Reading an antibody against a helix-turn-helix protein, one substitution at a time

The target is a helix-turn-helix domain-containing protein from Eubacteriales, a member of a family best known for binding DNA.
Target sequence: MSFGSILKELRKANHITQGELAEFLKVSRPTIAGYETKDKQPDFEKLIKLSEFFNVSIDYLITGDSFGKSNPNLTETNQKIYSDYELEHSLMRQFIKLSYESRVDLIELAKVLQLRDKMHEPNL
The binder is an antibody Fv, a heavy and a light variable domain.
Starting heavy and light chains: VH: QVQLQQSGAELVKPGASVKISCKASGVSLINPWFNWVKQRPGKGLEWIGQILPLIDKRNYNGKFKGKATLTADKSSSTAYMQLSSLSSEDSAVYFCARQIMYGKEKWMEYWGQGTSVTVSS VL: DIQMTQTTSSLSASLGDRVTISCRASQDINKYLNWYQQKPDGTVKLLIYYAKNLASGVPSRFSGSGSGTDYSLTISNLEQEDIATYFCQQDKDRTSTFGGGTKLEIK

Backbone model:
């Protein structure tokens, strides 16, 4: 699926007009139409805003991967990718319930865990 | 933890108007819809409508257009519902609920305690 | 509007039983269906979202299933605290709608 088709599906499913989304992003309505139908691409700032607005990962916005649905003929690699998407989805469901301060604290905790993980991989 | 606190019970006369408030605390920073739900005594839940304060967007159940007016104050995280031209049919408990939006999925995760409105002569 | 039908308005069961509450939509809602519990004191809480996902703090004896137009809520190993009315709700359409509710009583 393309970014444009994913954006259109998200917008329609949430009952948001192109004009309303344009006002939120501080762009023109033709710019939103261009994203949806002409393969025009938003910059990173707008992509982050869209990710936050719809509470989806930037990866989902770009690739359209369905969370929680996969081919039953999974390989070991596909199972790992699928499990990672499920874990990401679960994390986001909790994250969006947090206050701003708590979100900042969670990000700092993730940095600490990243350092811990590097300590357990001494040959890097 | 998000909490919704609704204004107190109302006893009003037919033909009057009433305005019910719903204040959110515990702050969600992501695009919350405020939903309003009616429940008459001994009856089920009936969706009235919703407001998304971020973009000033309202959706109404057609049955309640002209009856209910939804507004919000972003600075105080408070949503309001005004009911006009009250009749005995409007006697009910009114709930507010905060809807979580996640991609195309939506659910009402947080509910207020309800506000009882009684219309009597 | 999408109409939601819960044909069973009242249900009696014994502690420890498994019960299933059905909900039917007038058209395909593609799993955009949620379940809510209303306790006798009137308080409402979310149980299930997107047909099958448990809300935070909901015991694992609750489960949801279904697709298309037909959905169900299953409560296994019934406990006293499960005395409540259960509502399904579609969030597919701009106008959300609830089922009529199923009141669960423990014998």
């Amino acid at each position: 699926m393309s970014f444009g088709s994913i954006l259109k599906e998200l917008r329609k499913a949430n009952h948001i007009t192109q004009g309303e989304l344009a006002e939120f992003l501080k762009v023109s309505r033709p710019t939103i139409a261009g994203y949806e139908t002409k393969d025009k691409q938003p910059d990173f700032e707008k992509l982050i805003k869209l990710s936050e607005f719809f509470n989806v990962s930037i990866d989902y916005l770009i690739t359209g991967d369905s969370f929680g649905k996969s081919n039953p003929n999974l390989t070991e690699t596909n199972q790992k990718i699928y499990s990672d998407y499920e874990l990401e989805h679960s994390l986001m469901r909790q994250f969006i319930k947090l206050s701003y301060e708590s979100r900042v604290d969670l990000i700092e905790l993730a940095k600490v865990l990243q350092l811990r993980d590097k300590m357990h991989e001494p040959n890097l | 933890q998000v909490q919704l606190q609704q204004s107190g019970a109302e006893l009003v006369k037919p033909g009057a108007s009433v305005k019910i408030s719903c204040k959110a605390s515990g702050v969600s920073l992501i695009n919350p819809w405020f939903n309003w739900v009616k429940q008459r005594p001994g009856k089920g839940l009936e969706w009235i409508g919703q407001i998304l304060p971020l973009i000033d967007k309202r959706n109404y159940n057609g049955k309640f257009k002209g009856k209910a007016t939804l507004t919000a104050d972003k600075s105080s995280s408070t949503a309001y519902m005004q009911l006009s031209s009250l009749s005995s049919e409007d006697s009910a408990v009114y709930f507010c609920a905060r809807q979580i939006m996640y991609g195309k999925e939506k659910w009402m995760e947080y509910w207020g305690q309800g506000t009882s409105v009684t219309v009597s002569s | 509007d999408i109409q939601m039908t819960q044909t069973t308005s009242s249900l009696s069961a014994s502690l420890g039983d498994r019960v299933t509450i059905s909900c039917r939509a007038s058209q395909d809602i593609n799993k955009y269906l949620n379940w809510y519990q209303q306790k006798p004191d009137g308080t409402v809480k979310l149980l299930i979202y997107y047909a099958k996902n448990l809300a935070s703090g909901v015991p694992s004896r609750f489960s949801g299933s279904g697709s298309g137009t037909d959905y169900s809520l299953t409560i296994s190993n019934l406990e006293q605290e499960d005395i409540a009315t259960y509502f399904c709700q579609q969030d597919k359409d701009r106008t959300s709608t609830f089922g009529g509710g199923t009141k669960l009583e423990i014998k």

Residues are numbered sequentially along each chain as shown. Nothing here was measured in a laboratory: the structures and the effects of every substitution are all computed by a structure prediction model.

The site on the target mixes three kinds of surface. There is a greasy patch formed by Phe24 and Phe53, with Ile16 at its edge. There are acidic residues, Glu9 and Glu20. And there are loop and helix-end stretches, around Asn14-His15 and Phe54-Asn55, where the backbone is open to hydrogen bonds. In the starting design, heavy Leu54 and Ile55 cover the greasy patch, heavy Lys57 and Lys104 pair with Glu20 and Glu9, and heavy Gly103 bonds through its own backbone to Asn14 and Phe54. The light chain contributes mainly through Arg94, at His15. Each mutant below is compared with the best design so far.

What happens when heavy Glu109, in the third heavy loop, goes from acid to base with Glu109 to Arg? The substitution is predicted to be neutral, and the starting design remains the reference. Neither side chain makes a lasting contact with the target, although the predicted pose moves a little. A position this detached from the target probably has little to say about binding, whatever its charge.

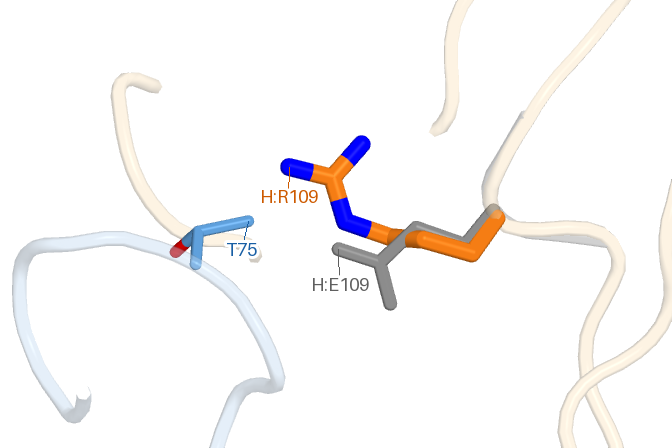
Heavy Glu109 to Arg near target Thr75, with the old side chain gray, the new one orange and the target residue blue. Only one of the repeated predictions is pictured each time, with dashes for its possible hydrogen bonds; some don't hold up in repeat predictions, and the text doesn't count them.

How does the greasy patch respond to a double mutant in the first two heavy loops, Leu29 to Asp and Ile55 to Tyr? This one ranks worse and is dropped. Heavy Leu29 had no lasting contact to lose, but heavy Ile55 sat against the target's Ile16, Phe24 and Phe53. The model does not settle on a binding pose for the mutant, so its new contacts cannot be read. Tyr may be too large and too polar for the space Ile filled, but the pair is not separated here.

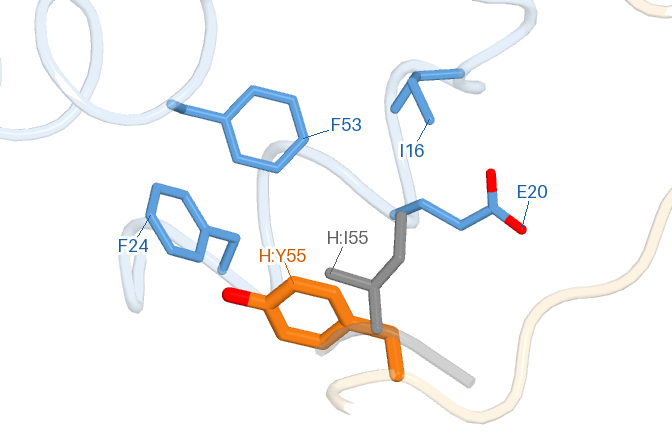
Heavy Ile55 to Tyr at the target's Ile16, Glu20, Phe24 and Phe53.

Can the light chain do more, with Tyr49 to Arg in its framework and Arg94 to Ile in its third loop? Together they are predicted to be beneficial, and this mutant becomes the best design so far. Light Arg49 now comes just within reach of the target's Asn78, where Tyr made no lasting contact. Light Ile94 keeps what Arg94 had, a hydrogen bond from its backbone to His15 and contact with that residue's surface. So small a change in contacts does not explain the gain, and the credit stays shared.

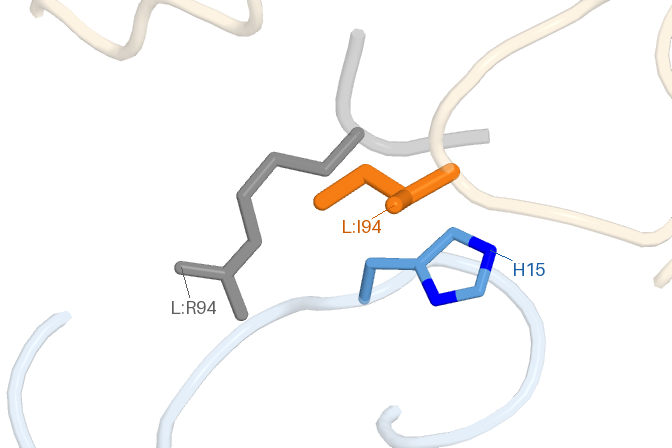
Light Arg94 to Ile beside the target's His15.

Are two basic residues replaceable, with heavy Lys106 to Asn and light Arg49 to Gly? The pair is predicted to be strongly deleterious, and the best design so far stands. Oddly, heavy Asn106 keeps the side-chain hydrogen bond to the backbone of the target's Ala13 and adds one to Asn14. Light Gly49 gives up only a slight contact with Asn78. The losses appear elsewhere: heavy Leu52 leaves Phe53, and light Ile94 loses its backbone bond to His15. A shifted pose may therefore matter more than the new local bonds.

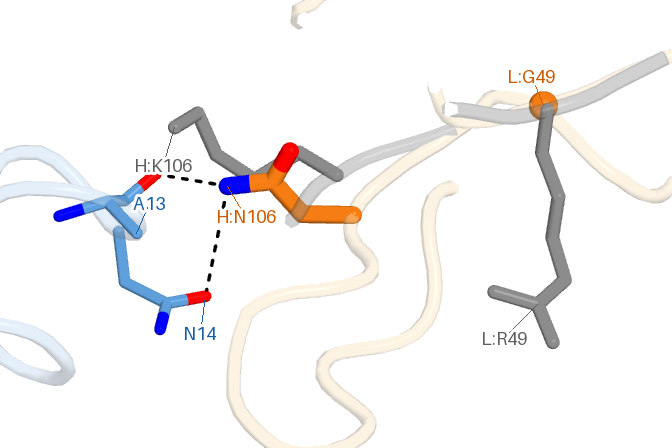
Heavy Lys106 to Asn and light Arg49 to Gly, with the target's Ala13 and Asn14.

What if larger side chains go in at two hydrogen-bonding positions, heavy Asn31 to Arg and heavy Gly103 to His? The mutant ranks far worse and is not kept. Before, the side chain of heavy Asn31 bonded to the backbone of the target's Phe53, while heavy Gly103, with no side chain at all, bonded through its backbone to Asn14 and Phe54. Now the prediction offers no dependable pose. Bulk at the glycine is a likely problem, though Arg31 could share the blame.

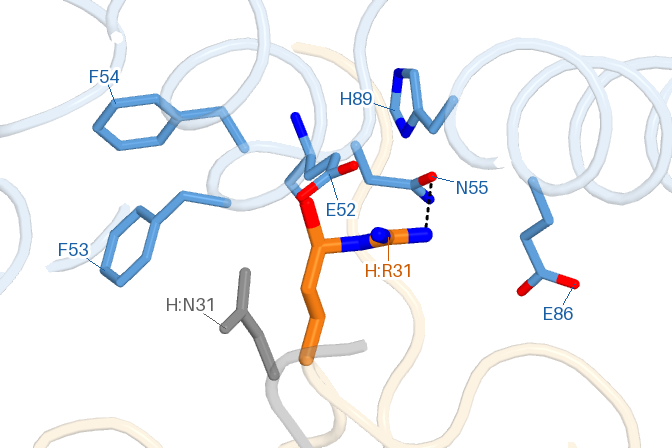
Heavy Asn31 to Arg around the target's Glu52, Phe53, Phe54, Asn55, Glu86 and His89.

Does the tip of the third heavy loop prefer an aromatic or a charge, tested by heavy Tyr102 to Arg alone? The substitution is predicted to be helpful, and it is carried forward. Tyr102 lay against the target's Tyr82; Arg102 instead reaches Asn55 and Tyr85. Tyr85 is flanked in sequence by Asp84 and Glu86, so a positive charge plausibly suits the neighborhood, even though no salt bridge is predicted.

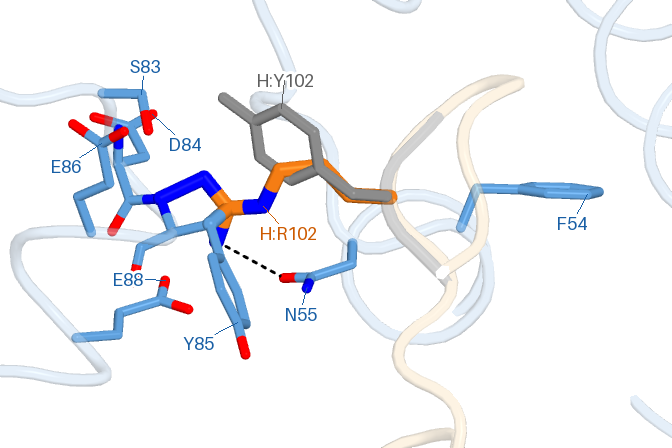
Heavy Tyr102 to Arg near the target's Asn55, Asp84, Tyr85 and Glu86.

Can an aromatic stand in for a charge, with heavy Lys57 to Tyr, alongside the gentle heavy Ile100 to Leu? The answer is strongly deleterious, by prediction, and the best design so far is unchanged. Lys57 held a salt bridge with the target's Glu20, a side-chain hydrogen bond to the backbone of His15 and contact with Ile16; Ile100 rested on Tyr85. No reliable pose emerges for the mutant. Tyr cannot replace the positive charge facing Glu20, which is the simplest explanation, if not a proven one.

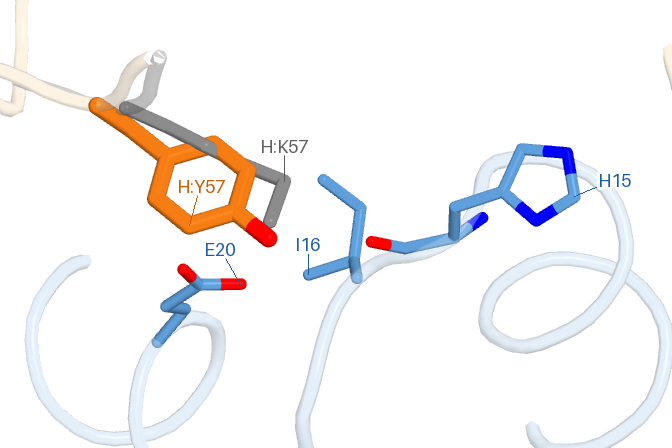
Heavy Lys57 to Tyr at the target's His15, Ile16 and Glu20.

How much does side-chain length matter at heavy Met101, in the third loop, if the only substitution is Met101 to Val? This mutant ranks worse, so Met stays. Met101 touched the target's Asn14, Phe53 and Phe54. Val101 loses all three, and a backbone hydrogen bond to Asn55 does not make up for them. Val is probably too short to reach.

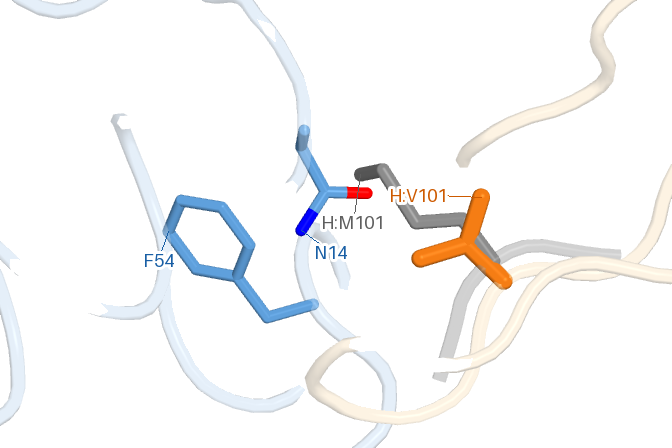
Heavy Met101 to Val beside the target's Asn14 and Phe54.

And a much larger side chain there, heavy Met101 to Trp, combined with heavy Arg102 to Lys? The pair is predicted to be strongly harmful and goes no further. Trp101 keeps Phe53 and gains hydrogen bonds, from its side chain to the backbone of Phe53 and from its backbone to Asn55, but it leaves Asn14 and Phe54. Lys102 keeps Tyr85 and loses Asn55. Even an added bond from light Ser56 to the backbone of the target's Gln79 does not rescue the design. Trp may simply be too bulky, though Lys102 may contribute.

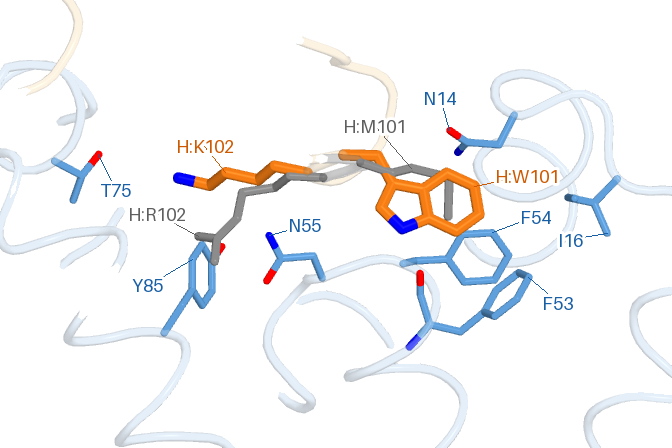
Heavy Met101 to Trp and Arg102 to Lys, among the target's Asn14, Phe53, Phe54, Asn55 and Tyr85.

Does the first heavy loop need a greasy residue at its edge, or will heavy Ile30 to Thr do? The substitution is predicted to be neutral, and the best design so far keeps Ile. Ile30 leaned on the target's Glu52, and Thr30 only grazes it. Covering an acid with a greasy side chain probably earns little, so little is lost.

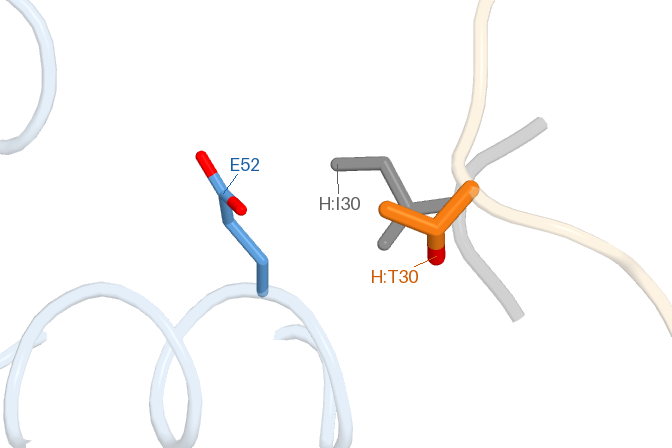
Heavy Ile30 to Thr beside the target's Glu52.

What changes if the same heavy Ile30 to Thr is joined by heavy Ile100 to Glu? Now the mutant ranks worse and is set aside. Thr30 brushes Asn55, Glu100 has no lasting contact where Ile100 rested on the target's Tyr85, and heavy Arg102 lets go of Asn55. Since Thr30 alone is harmless, suspicion falls on Glu100, whose negative charge sits poorly near the acidic residues flanking Tyr85.

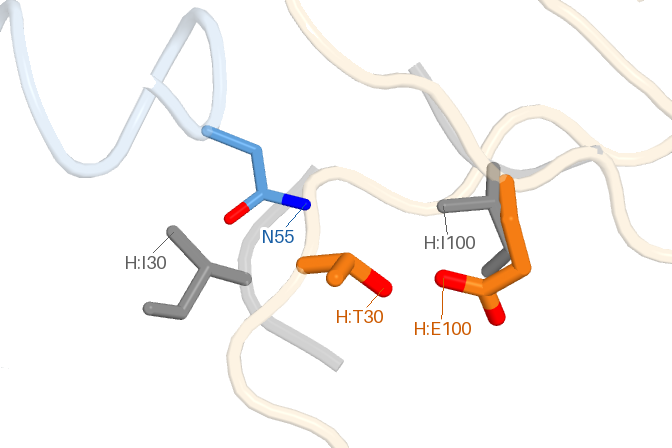
Heavy Ile30 to Thr and Ile100 to Glu, with the target's Asn55.

Can the greasy patch be covered differently, with heavy Trp33 to Phe and heavy Leu54 to Pro? The pair is predicted to be beneficial and becomes the best design so far. Trp33 had only grazed the target's Ile16, whereas Phe33 sits against Phe53. Pro54 keeps Leu54's contacts with Phe24 and Phe53, and heavy Ile55 gains Ile16. In exchange, heavy Leu52 loses Phe53 and Lys57 loses Ile16. The better aromatic contact at Phe53 may help, but the two substitutions are never tested apart.

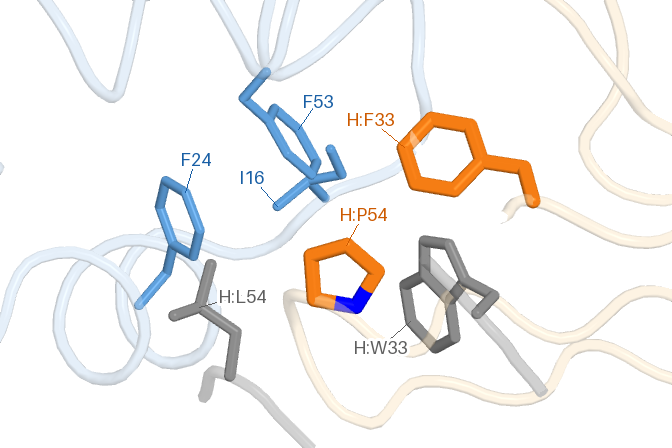
Heavy Trp33 to Phe and Leu54 to Pro over the target's Ile16, Phe24 and Phe53.

Is Met itself needed at heavy 101, or will Met101 to Leu serve, here with light Leu54 to His? The combination ranks about level, and the best design so far is retained. Leu101 reproduces Met101's contacts with the target's Asn14 and Phe54 and its backbone hydrogen bond to Asn55. Light His54 gives up only a faint contact with Asn78. Leu is probably close enough to Met in size and greasiness.

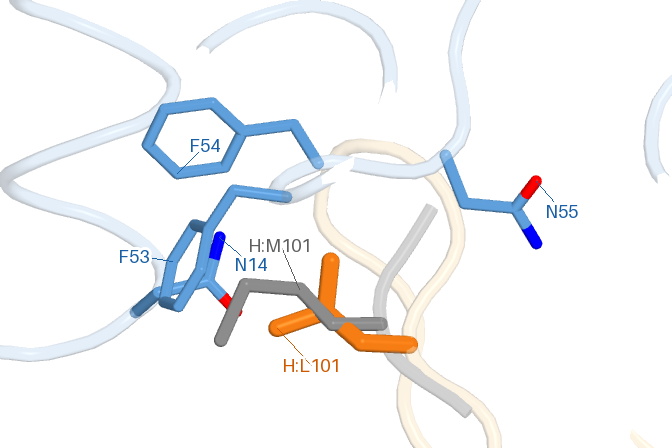
Heavy Met101 to Leu near the target's Asn14, Phe53, Phe54 and Asn55.

Would a new charge offset a smaller, polar residue, with heavy Leu29 to Arg and heavy Ile55 to Ser? By prediction the pair is strongly deleterious, and it is rejected. Arg29 does gain a salt bridge with the target's Glu52. But Ser55 abandons Ile16, Phe24 and Phe53 for slight contact with Glu20 and Glu23, and heavy Phe33, Met101 and Lys106 lose contacts with Phe53, Phe54 and Asn14. Losing greasy cover over the patch probably outweighs one surface charge pair.

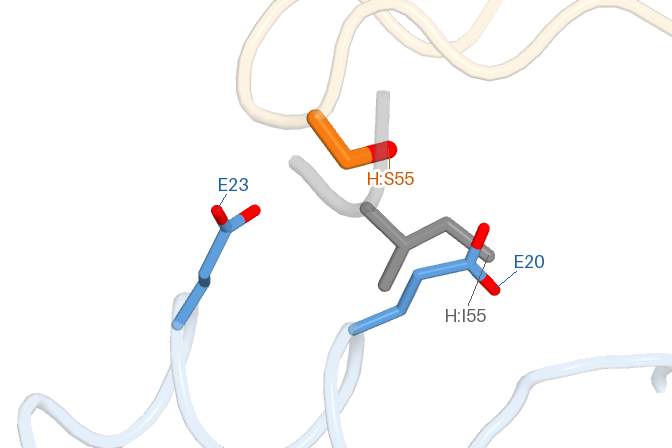
Heavy Ile55 to Ser near the target's Glu20 and Glu23.

How much does the light chain's flank matter, with light Arg49 to Gln and light Ser56 to Leu? The two are predicted to be neutral together, so nothing is carried forward. Neither residue at 49 holds a lasting contact. Ser56 loses a side-chain hydrogen bond to the backbone of the target's Asn78, while Leu56 lightly meets Tyr82, Ser83 and Leu87. One modest contact seems to be traded for another.

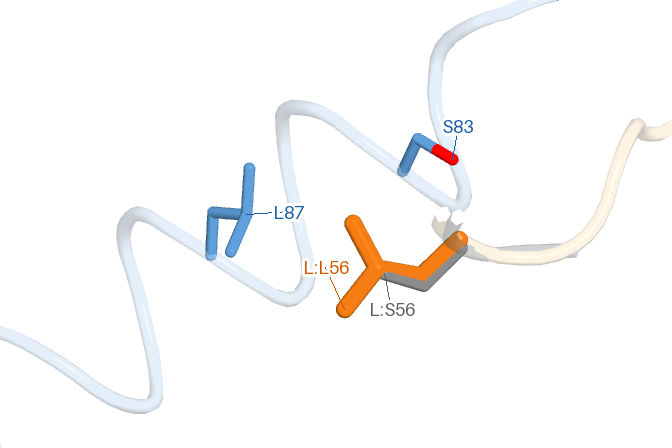
Light Ser56 to Leu near the target's Ser83 and Leu87.

Can heavy Gly103 accept a greasy side chain, Gly103 to Ile, together with light Leu54 to Phe? The mutant ranks far worse, and Gly stays. Gly103 was bonding through its backbone to the target's Asn14 and Phe54, and light Leu54 only skimmed Asn78. The model finds no trustworthy pose for the mutant. A branched side chain probably crowds this close approach, although Phe54 in the light chain is not cleared.

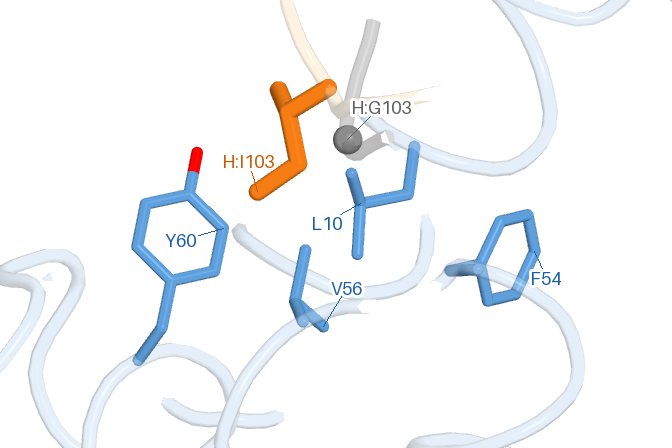
Heavy Gly103 to Ile at the target's Leu10, Phe54, Val56 and Tyr60.

What if both acid-facing lysines become neutral, with heavy Lys57 to Asn and heavy Lys104 to Leu? The effect is predicted to be strongly harmful, and the best design so far holds. Asn57 still touches the target's Glu20 and forms side-chain hydrogen bonds to it and to the backbone of His15; Leu104 rests on Glu9 and Leu10. Both salt bridges are gone, however, and heavy Phe33, Pro54 and Lys106 lose contacts with Phe53, Phe24 and Asn14. Neutral side chains probably cannot repay the lost charge pairing.

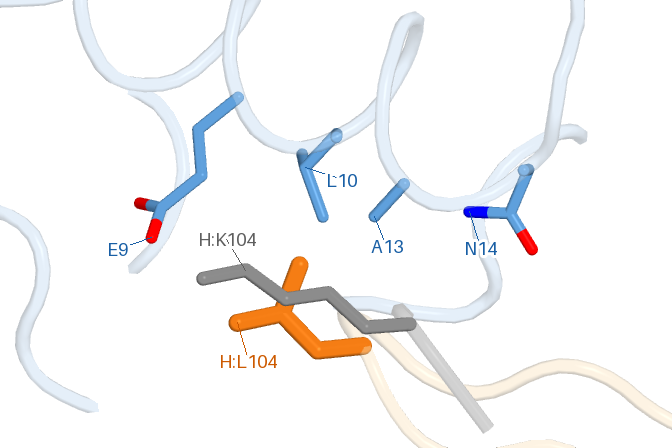
Heavy Lys104 to Leu among the target's Glu9, Leu10, Ala13 and Asn14.

The overall best is therefore the mutant with heavy Trp33 to Phe, Leu54 to Pro and Tyr102 to Arg, plus light Tyr49 to Arg and Arg94 to Ile. It is predicted to rank far better than the starting design.
Final heavy and light chains: VH: QVQLQQSGAELVKPGASVKISCKASGVSLINPFFNWVKQRPGKGLEWIGQILPPIDKRNYNGKFKGKATLTADKSSSTAYMQLSSLSSEDSAVYFCARQIMRGKEKWMEYWGQGTSVTVSS VL: DIQMTQTTSSLSASLGDRVTISCRASQDINKYLNWYQQKPDGTVKLLIRYAKNLASGVPSRFSGSGSGTDYSLTISNLEQEDIATYFCQQDKDITSTFGGGTKLEIK

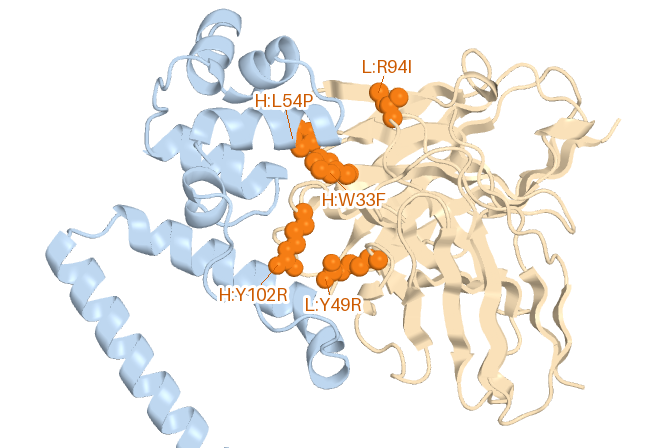
The whole final complex, target pale blue and binder pale orange, with the side chains that differ from the start shown as orange spheres.

What do the predictions favor against this target? First, compact greasy cover over Phe24, Phe53 and Ile16. Heavy Ile55 does this well, and both Tyr and Ser there come out worse, though each arrived with a change at position 29. Phe33 and Pro54 complete the cover as a pair. Heavy 101 wants a greasy side chain of middling size: Met and Leu serve, Val alone falls short, and Trp fails in company with another change.

Second, positive charge toward the acids. Heavy Lys57 and Lys104 face Glu20 and Glu9, and every mutant that neutralizes either one ranks far worse, always with a partner substitution. Heavy Lys106 looks worth keeping on similar, uncertain evidence. Arg at heavy 102 is the clearest single gain, and Glu at heavy 100 looks unwelcome.

Third, a close backbone approach at Asn14 and Phe54. Keep heavy Gly103 bare, since His and Ile both coincide with large losses. Light Ile94 holds His15 through its backbone and its greasy side chain.

The edges are more forgiving: heavy 30 and 109, and light 49 and 56, accept at least some change without a predicted penalty. What to avoid is bulk at the glycine, polar residues over the greasy patch, and the loss of lysines that face acids.